# Reshaping a minibinder for Rhodococcus opacus phosphoenolpyruvate guanylyltransferase

The starting design was a 72-residue minibinder that laid two helices against a largely helical surface of its target, phosphoenolpyruvate guanylyltransferase from Rhodococcus opacus.

Target sequence: MSTATRSVAPRAHVLVAVKELHAAKTRLSGVFDTDDRTGLVLSMLRDTLAVVSDVATVVGVTVVTPDPAVARLARSVGAHVYADPAPVAAGDPADEGGTEHGLNAALAAAAEHVRRNESGVDVVALQADLPSLRGGEFGEALAAARTGGRSVVVDHHGTGTAALFSCDPEVPLDPRFGPGSAKRHLESGARPLDGHWPGLRTDVDTADDLDAAQALGVGPATRAALDALEHSAPSHCGNE

Starting binder: MSKKERERKRKRKRLKRLKKTHKEYEKYLKELIEKRQKKGASPDEILEIFEIEIKVLKALEKRIRKLEEELK

Here is the predicted structure of the unmutated complex.
Amino acid sequence: MSTATRSVAPRAHVLVAVKELHAAKTRLSGVFDTDDRTGLVLSMLRDTLAVVSDVATVVGVTVVTPDPAVARLARSVGAHVYADPAPVAAGDPADEGGTEHGLNAALAAAAEHVRRNESGVDVVALQADLPSLRGGEFGEALAAARTGGRSVVVDHHGTGTAALFSCDPEVPLDPRFGPGSAKRHLESGARPLDGHWPGLRTDVDTADDLDAAQALGVGPATRAALDALEHSAPSHCGNE
Amino acid sequence: MSKKERERKRKRKRLKRLKKTHKEYEKYLKELIEKRQKKGASPDEILEIFEIEIKVLKALEKRIRKLEEELK
């Protein structure tokens, strides 16, 4: 007598890499001071983590970070923390994306760690700054990625990577995040996913990105942080 | 409408939005805290875990008080 088995739902572990906060979102520094920028970055991260943690097929979330404030936030949503390896010893001065290079290595290591401990799990590297992300969008993207191999969701600019998936246990995640990463991921063989996922694609790096995210609607932590900061916003120049 | 009247109207609209955000965020944070308490988190653990969220809530309260004072 066989018990009817449910179709095995995909099991995914989401990895989010976050560099030290003082280095985060420097392209927002012309709009926000350092304390305000830190609060906004952490609030966007919180909203991102909360959404993916609630997706039914996500069995774990790991934040890869050297930053103690980021680690505390990860614990507030029940995420695991993977210790970023010690900074590269002074031997790589030409790496302007040094934090991204180190984070890619840490993401790769974290993905292998997860797979050693969770047999057959899909792994996803996800941007930390998706304040408009919806769980339905992520669930759809993951289902599309499960059709095989490595897949990429390109960001709303067409140049960056919002999410990188490996849904094959024999295929390393091979993350290549950083400026222009969409091209690097595609050239490495990742298949682009073409779903209509505006929240998933709207990573926030600039003030214009933040405006786009606000138009879509942002999560509660990001909304609170933005509203706490509005007295610092540039003056509106008139009313025509 | 004068420039001062437009500015006060903008401040009143902003104050109303901030109060709504504060109410919604306070409810959201309470729900998160309750989930942790059900899993056995102590009051000290709650304060440590949610330090950032509590700071944001207090910043909203400060912004609200500042606007209320400006609108006297």
């Amino acid at each position: 007598m066989s018990t009817a088995t449910r179709s095995v739902a995909p099991r995914a572990h989401v990895l989010v890499a976050v560099k030290e906060l003082h280095a985060a979102k420097t392209r927002l520094s012309g709009v926000f001071d350092t304390d305000d920028r830190t609060g906004l970055v952490l609030s966007m991260l919180r909203d991102t983590l909360a959404v993916v943690s609630d997706v039914a097929t996500v069995v774990g979330v790991t934040v890869v970070t050297p930053d103690p404030a980021v680690a505390r936030l990860a614990r507030s949503v029940g995420a695991h923390v993977y210790a970023d390896p010690a900074p590269v010893a002074a031997g790589d001065p030409a790496d302007e994306g040094g934090t991204e290079h180190g984070l890619n290595a840490a993401l790769a290591a974290a993905a292998e760690h997860v797979r050693r401990n969770e047999s057959g799990v899909d792994v996803v590297a996800l941007q930390a700054d998706l304040p408009s992300l919806r769980g339905g969008e992520f669930g759809e993207a993951l289902a599309a990625a499960r059709t095989g191999g490595r897949s990429v969701v390109v960001d709303h600019h067409g140049t960056g990577t919002a999410a990188l998936f490996s849904c094959d246990p024999e295929v390393p995640l091979d993350p290549r995040f950083g400026p222009g990463s969409a091209k690097r991921h595609l050239e490495s063989g990742a298949r682009p996913l073409d779903g209509h996922w505006p929240g998933l694609r709207t990573d926030v790096d600039t003030a214009d990105d933040l405006d786009a995210a606000q138009a879509l609607g942002v999560g509660p932590a990001t909304r609170a942080a933005l509203d706490a900061l509005e007295h610092s916003a540039p003056s509106h120049c008139g009313n025509e | 409408m004068s420039k001062k009247e437009r500015e006060r109207k903008r401040k009143r609209k902003r104050l109303k939005r901030l109060k709504k955000t504060h109410k919604e965020y306070e409810k959201y944070l309470k729900e998160l805290i309750e989930k942790r308490q059900k899993k056995g988190a102590s009051p000290d653990e709650i304060l440590e875990i949610f330090e950032i969220e509590i700071k944001v809530l207090k910043a909203l309260e400060k912004r609200i008080r500042k606007l209320e004072e400006e609108l006297k």

On the binder's first helix, L18, T21, Y25 and Y28 followed the target from P220 to D227, with T21 hydrogen-bonding to D227. V56 and L60 of the second helix joined them around target A224. Elsewhere, binder I52 touched target L42, binder I49 and F50 leaned on target S76, and binder E51 and E53 formed salt bridges with target R72 and R46, respectively.

All structures and binding effects here were computed, not measured, and may be mistaken. Each step made swaps in the parent, the best design up to that point. Swaps always refer to binder residues.

## Step 1: R14N+E53Y

R14N+E53Y was predicted to weaken binding and was dropped. Binder Y53 reached target L73 and hydrogen-bonded to S76, but gave up the glutamate's salt bridge with R46. Position 14 was marginal before and after, so the lost charge pair seemed the likelier cause.

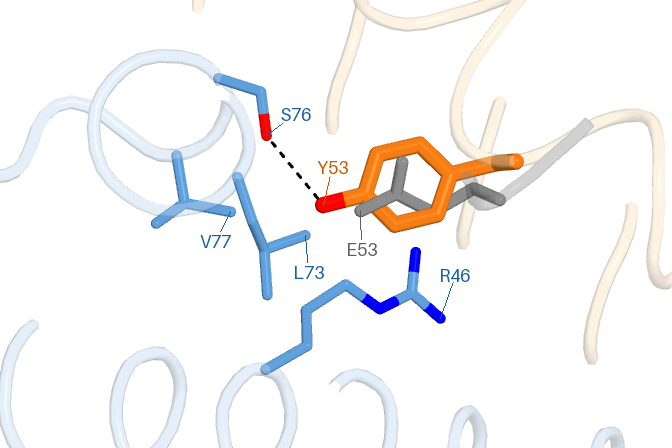
E53Y beside target R46, L73, S76 and V77, with the old side chain gray, the new one orange and target residues blue. These views use one predicted model apiece and draw its polar contacts as dashes; the description keeps to bonds found in a majority of the models.

## Step 2: Y28V+R63Y

With Y28V+R63Y, the modelled interaction got weaker, and the parent stayed. Binder V28 still touched target P220, while Y63 rested against target E230 and H231, which the arginine had only grazed. These contacts did not explain the decline.

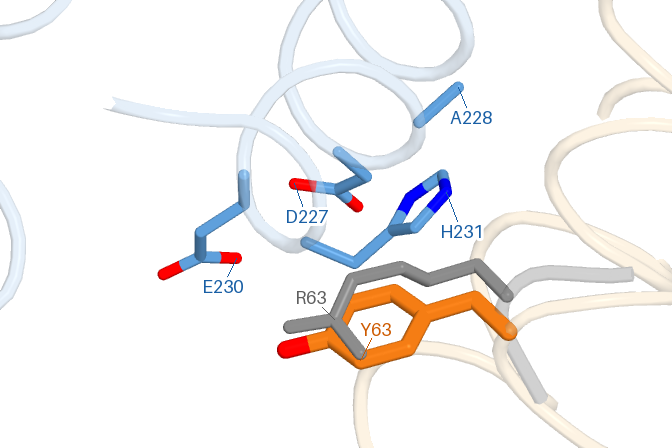
R63Y with target D227, A228, E230 and H231.

## Step 3: L18Y+L60M

L18Y+L60M was far less likely to bind, by the model, and was discarded. Both leucines had rested against target D227, and L60 also against A224 and A228. The variant could not be placed reliably; a bulky ring or a longer side chain may have fitted poorly against this helix.

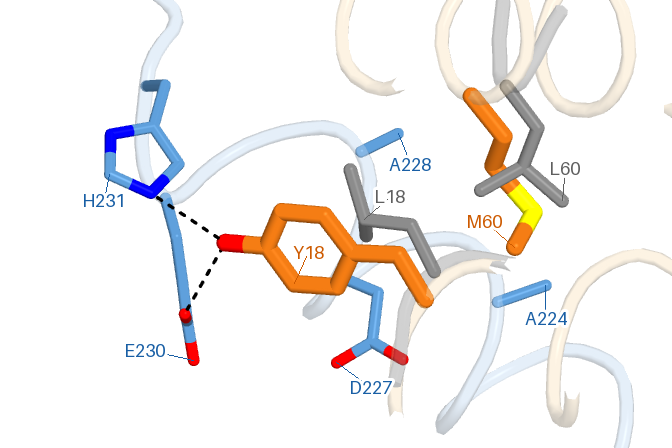
L18Y+L60M near target A224, D227 and A228.

## Step 4: T21A+Y25L+V56I

T21A+Y25L+V56I was far inferior by the score, so the parent remained. All three original residues had met target A224, and alanine removed the hydroxyl that bonded to target D227. With no dependable bound structure, the loss could not be traced to one swap.

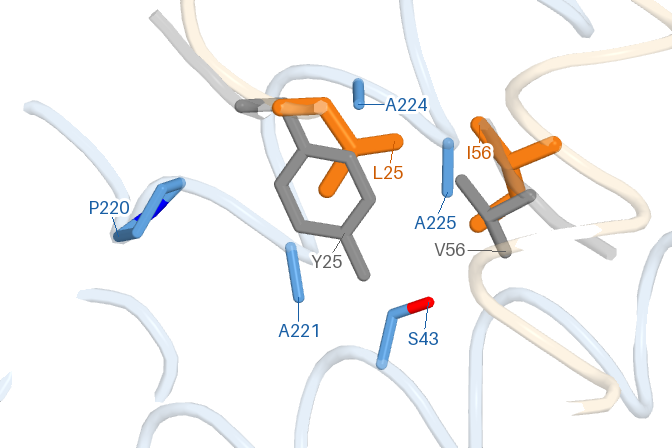
Y25L+V56I around target S43, P220, A221, A224 and A225.

## Step 5: T21V+R63L

T21V+R63L was expected to reduce affinity sharply and was not kept. No trustworthy complex emerged. Valine resembles threonine in shape but cannot make its hydrogen bond to target D227, and leucine removed a positive charge near target D227 and E230. Either change could have mattered.

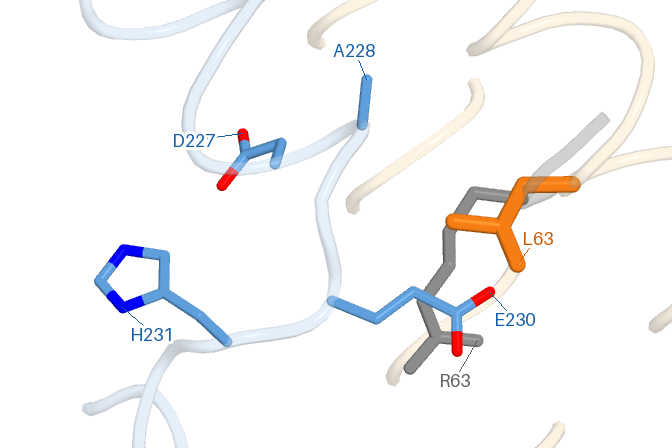
R63L alongside target D227, A228, E230 and H231.

## Step 6: R36Q+I49M

R36Q+I49M was predicted to strengthen binding and became the parent. Binder R36 had only brushed target R75, S76 and G78, whereas Q36 hydrogen-bonded to the S76 backbone. M49 kept the isoleucine's contact with that serine. A neutral amide plausibly suited this arginine-bearing patch, though the flexible methionine may also have helped.

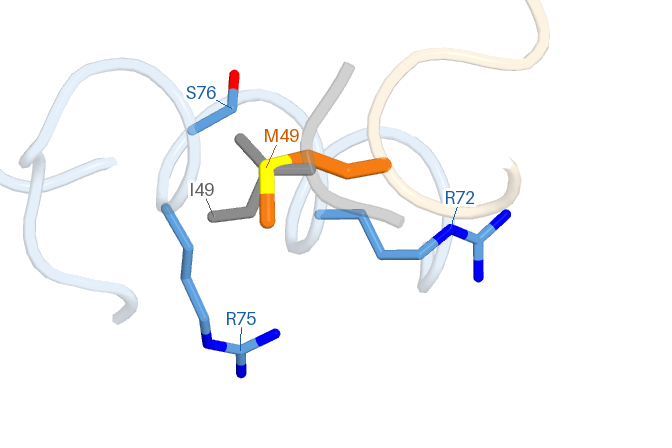
I49M next to target R72, R75 and S76.

## Step 7: L18D+F50T

L18D+F50T made the modelled interaction much weaker and was abandoned. The binder's placement became uncertain. Aspartate may have repelled target D227, where L18 had rested, while threonine offered less surface than F50 had laid against target R46 and S76.

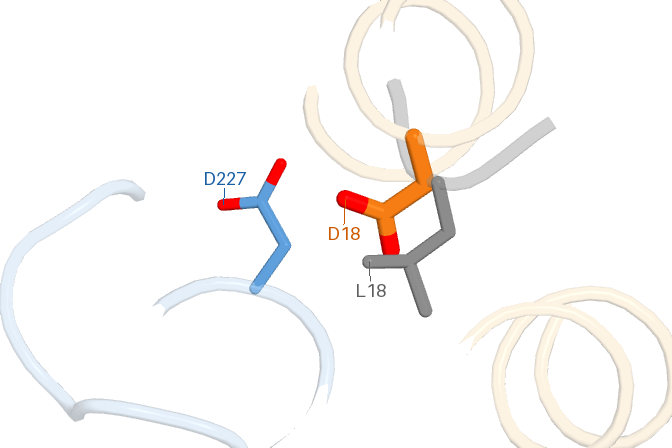
L18D with target D227.

## Step 8: Y28L+E31R+I52N

Y28L+E31R+I52N was expected to enhance affinity and was carried forward. Binder N52 retained the contact with target L42 and added hydrogen bonds to S43 and the backbone of G39. Binder L28 kept target P220 but lost R46, and position 31 still had no steady partner. An amide can satisfy polar groups that isoleucine cannot, a possible source of the gain, although no swap was tested alone.

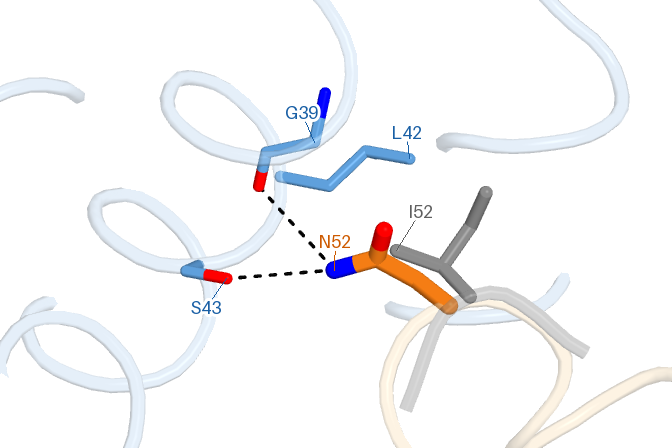
I52N among target G39, L42 and S43.

## Step 9: E51A+N52H+R63K

E51A+N52H+R63K was inferior by the score and was set aside. Alanine removed the salt bridge to target R72, though binder E48 formed one instead. H52 preserved the asparagine's contacts. K63 traded the arginine's hydrogen bonds to the target backbone at D227 and L229 for a salt bridge with E230. No single cause stood out.

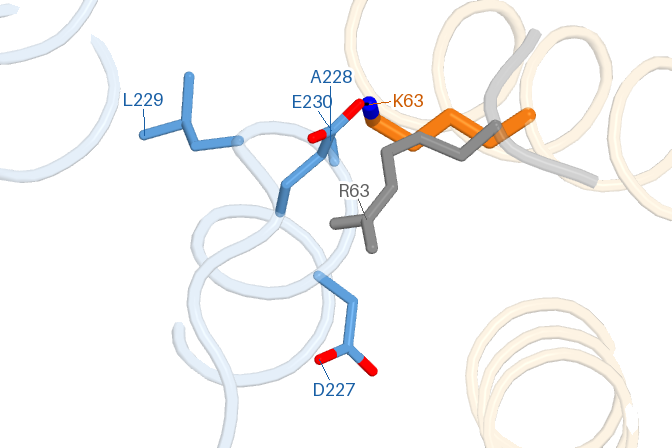
R63K beside target D227, A228, L229 and E230.

## Step 10: T21S+Y25L+A59I

T21S+Y25L+A59I was slightly superior by the score and became the parent. Binder S21 kept the hydrogen bond to target D227, L25 still covered target A221 and A224, and I59 settled against target A228, which alanine had hardly reached. Binder R31 also gained a salt bridge with target D54. Y25L had appeared in step 4 too, so it was evidently tolerable in different company.

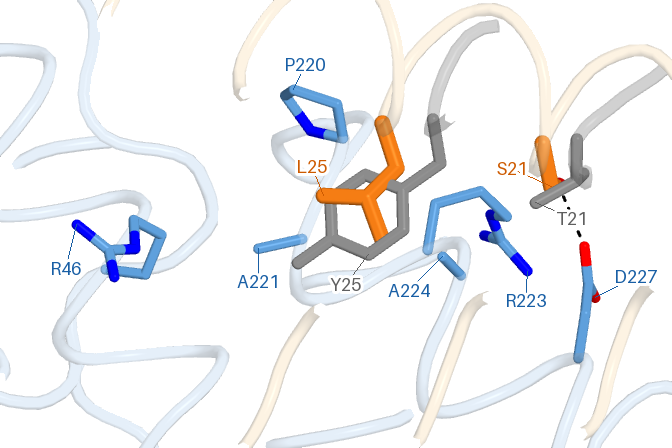
T21S+Y25L with target P220, A221, R223, A224 and D227.

## Step 11: L28F+E51S+R63K

L28F+E51S+R63K left predicted binding about the same, and the parent stood. The larger F28 additionally reached target A50, but S51 lost the salt bridge to target R72, and K63 lost the hydrogen bond to the backbone of target A228. Gains and losses may have cancelled.

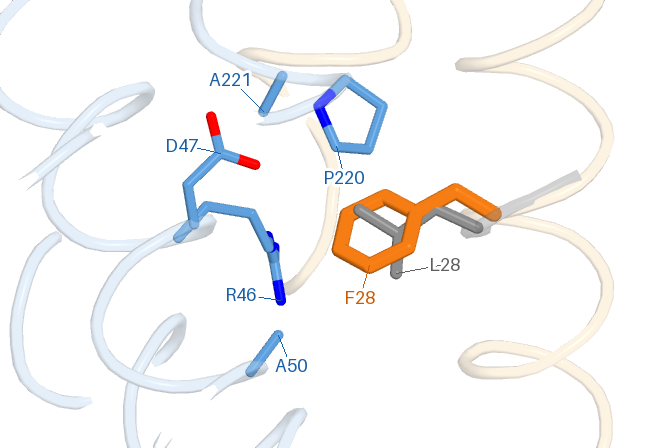
L28F near target R46, A50 and P220.

## Step 12: E51A+V56I+R63K

With E51A+V56I+R63K, expected affinity hardly moved, and the swaps were not adopted. Binder I56 covered target A224 and A225 as valine had. Position 51 lost its salt bridge to target R72, while K63 gained one with target E230. Since step 9 shared E51A and R63K, suspicion there shifted toward N52H, although the parents differed.

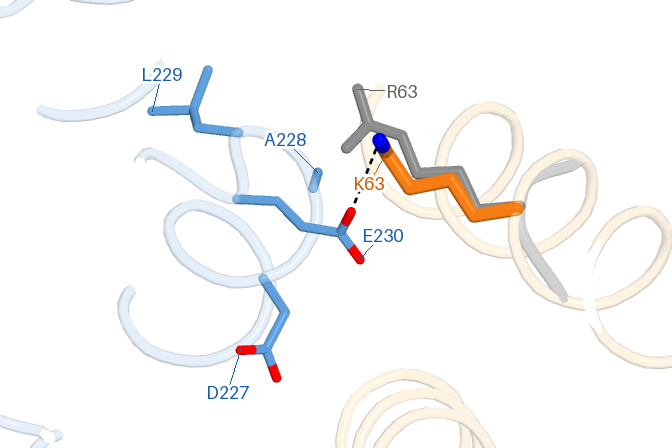
R63K and the target stretch from D227 to E230.

## Step 13: M49I+V56T

M49I+V56T was less likely to bind, by the model, and was dropped. Binder M49 had lain against target R75 and S76, whereas I49 only skimmed that region. T56 kept target A224 but lost A225. Shorter reach at 49, or a polar hydroxyl facing alanines at 56, could account for the decline.

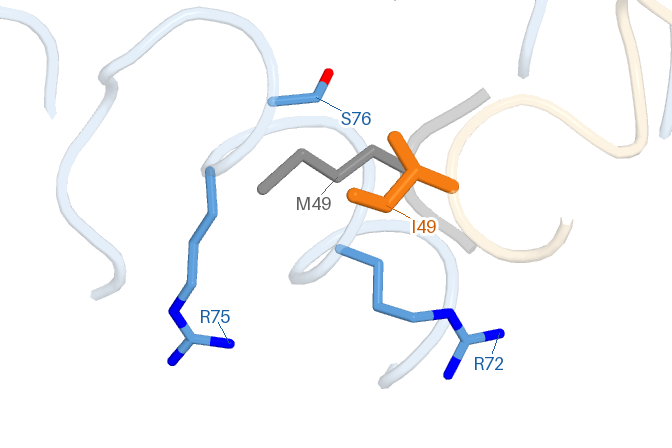
M49I beside target R72, R75 and S76.

## Step 14: K35E+E53Y

K35E+E53Y was predicted to weaken binding greatly, leaving the parent in place. No reliable bound arrangement was found. Binder K35 had paired with target D54, and binder E53 with target R46. Removing both pairs while placing an acid near D54 probably undermined the match of charges.

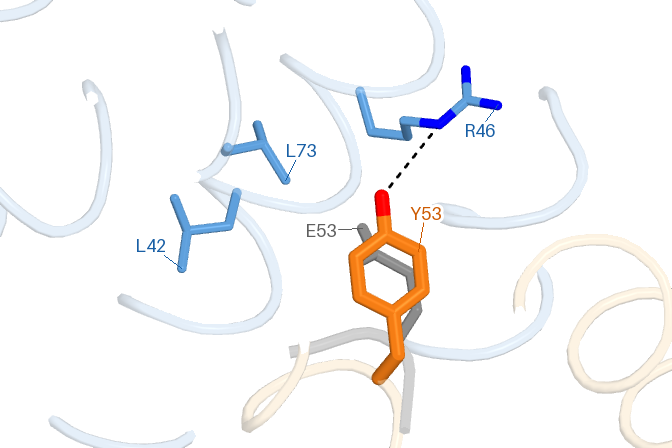
E53Y with target L42, R46 and L73.

## Step 15: S21A+E24D+R63K

S21A+E24D+R63K was about level by the score and was not retained. Binder A21 lost the hydrogen bond to target D227, D24 stayed peripheral, and K63 paired with target E230. The hydrogen bond thus looked dispensable here, which cautioned against blaming steps 4 and 5 on its loss alone.

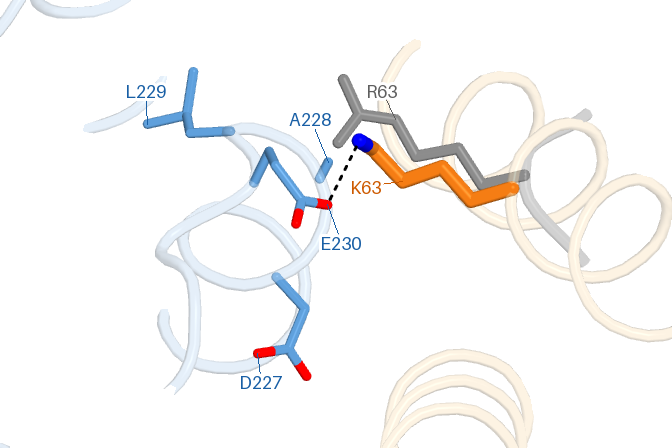
R63K near target D227, A228, L229 and E230.

## Step 16: S21T+L25Y+N52H

S21T+L25Y+N52H was expected to reduce affinity and was discarded. Binder T21 and Y25 regained target R223 and P220, respectively, and H52 matched the asparagine's contacts. However, binder L28 and L32 lost target R46, and binder R31 lost target D54. Those shifts, or the bulkier histidine, may have been responsible.

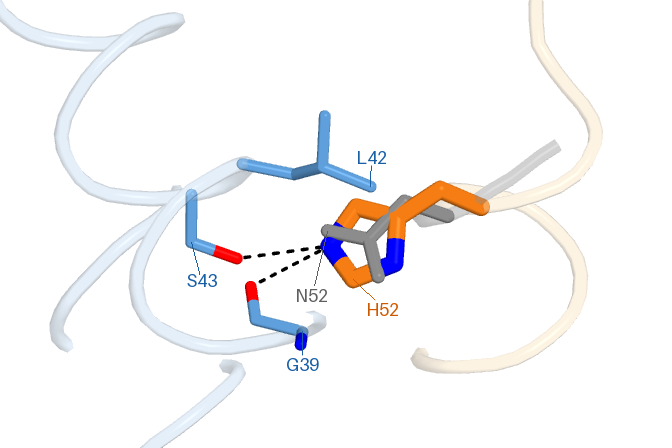
N52H among target G39, L42 and S43.

## The resulting design

The best design came from step 10 and carried T21S+Y25L+Y28L+E31R+R36Q+I49M+I52N+A59I. It was far superior to the start by the score, and its interface was predicted with confidence.

Final binder: MSKKERERKRKRKRLKRLKKSHKELEKLLKRLIEKQQKKGASPDEILEMFENEIKVLKILEKRIRKLEEELK

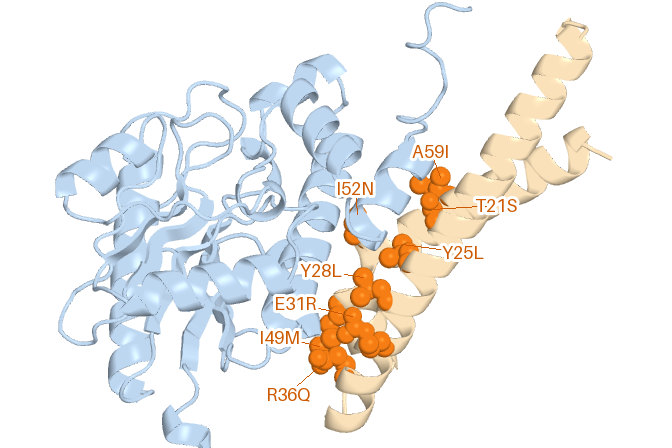
The final complex, with the target pale blue, the binder pale orange and side chains that differ from the start as orange spheres.

## What this target wants from a binder

The predictions favored aliphatic side chains along the target's alanine-rich helix: binder L18, L25, V56, I59 and L60, with a small serine or alanine at 21. Binder L28, L32, M49 and F50 covered the surface around target R46 and S76. Neutral amides suited the polar sites, with binder Q36 at the backbone of target R75 and S76, and binder N52 at target G39 and S43. The favored charges were complementary: binder E53 against target R46, and binder R31 and K35 against target D54. Binder position 51 could do without its acid, and 63 tolerated lysine.

The predictions argued against tyrosine at binder position 53, histidine at 52, an acid at 18 or 35, threonine at 50 or 56, uncharged replacements at 63, and disturbing L18, M49 or L60. Every swap came with others, so these preferences remained inferences from combinations.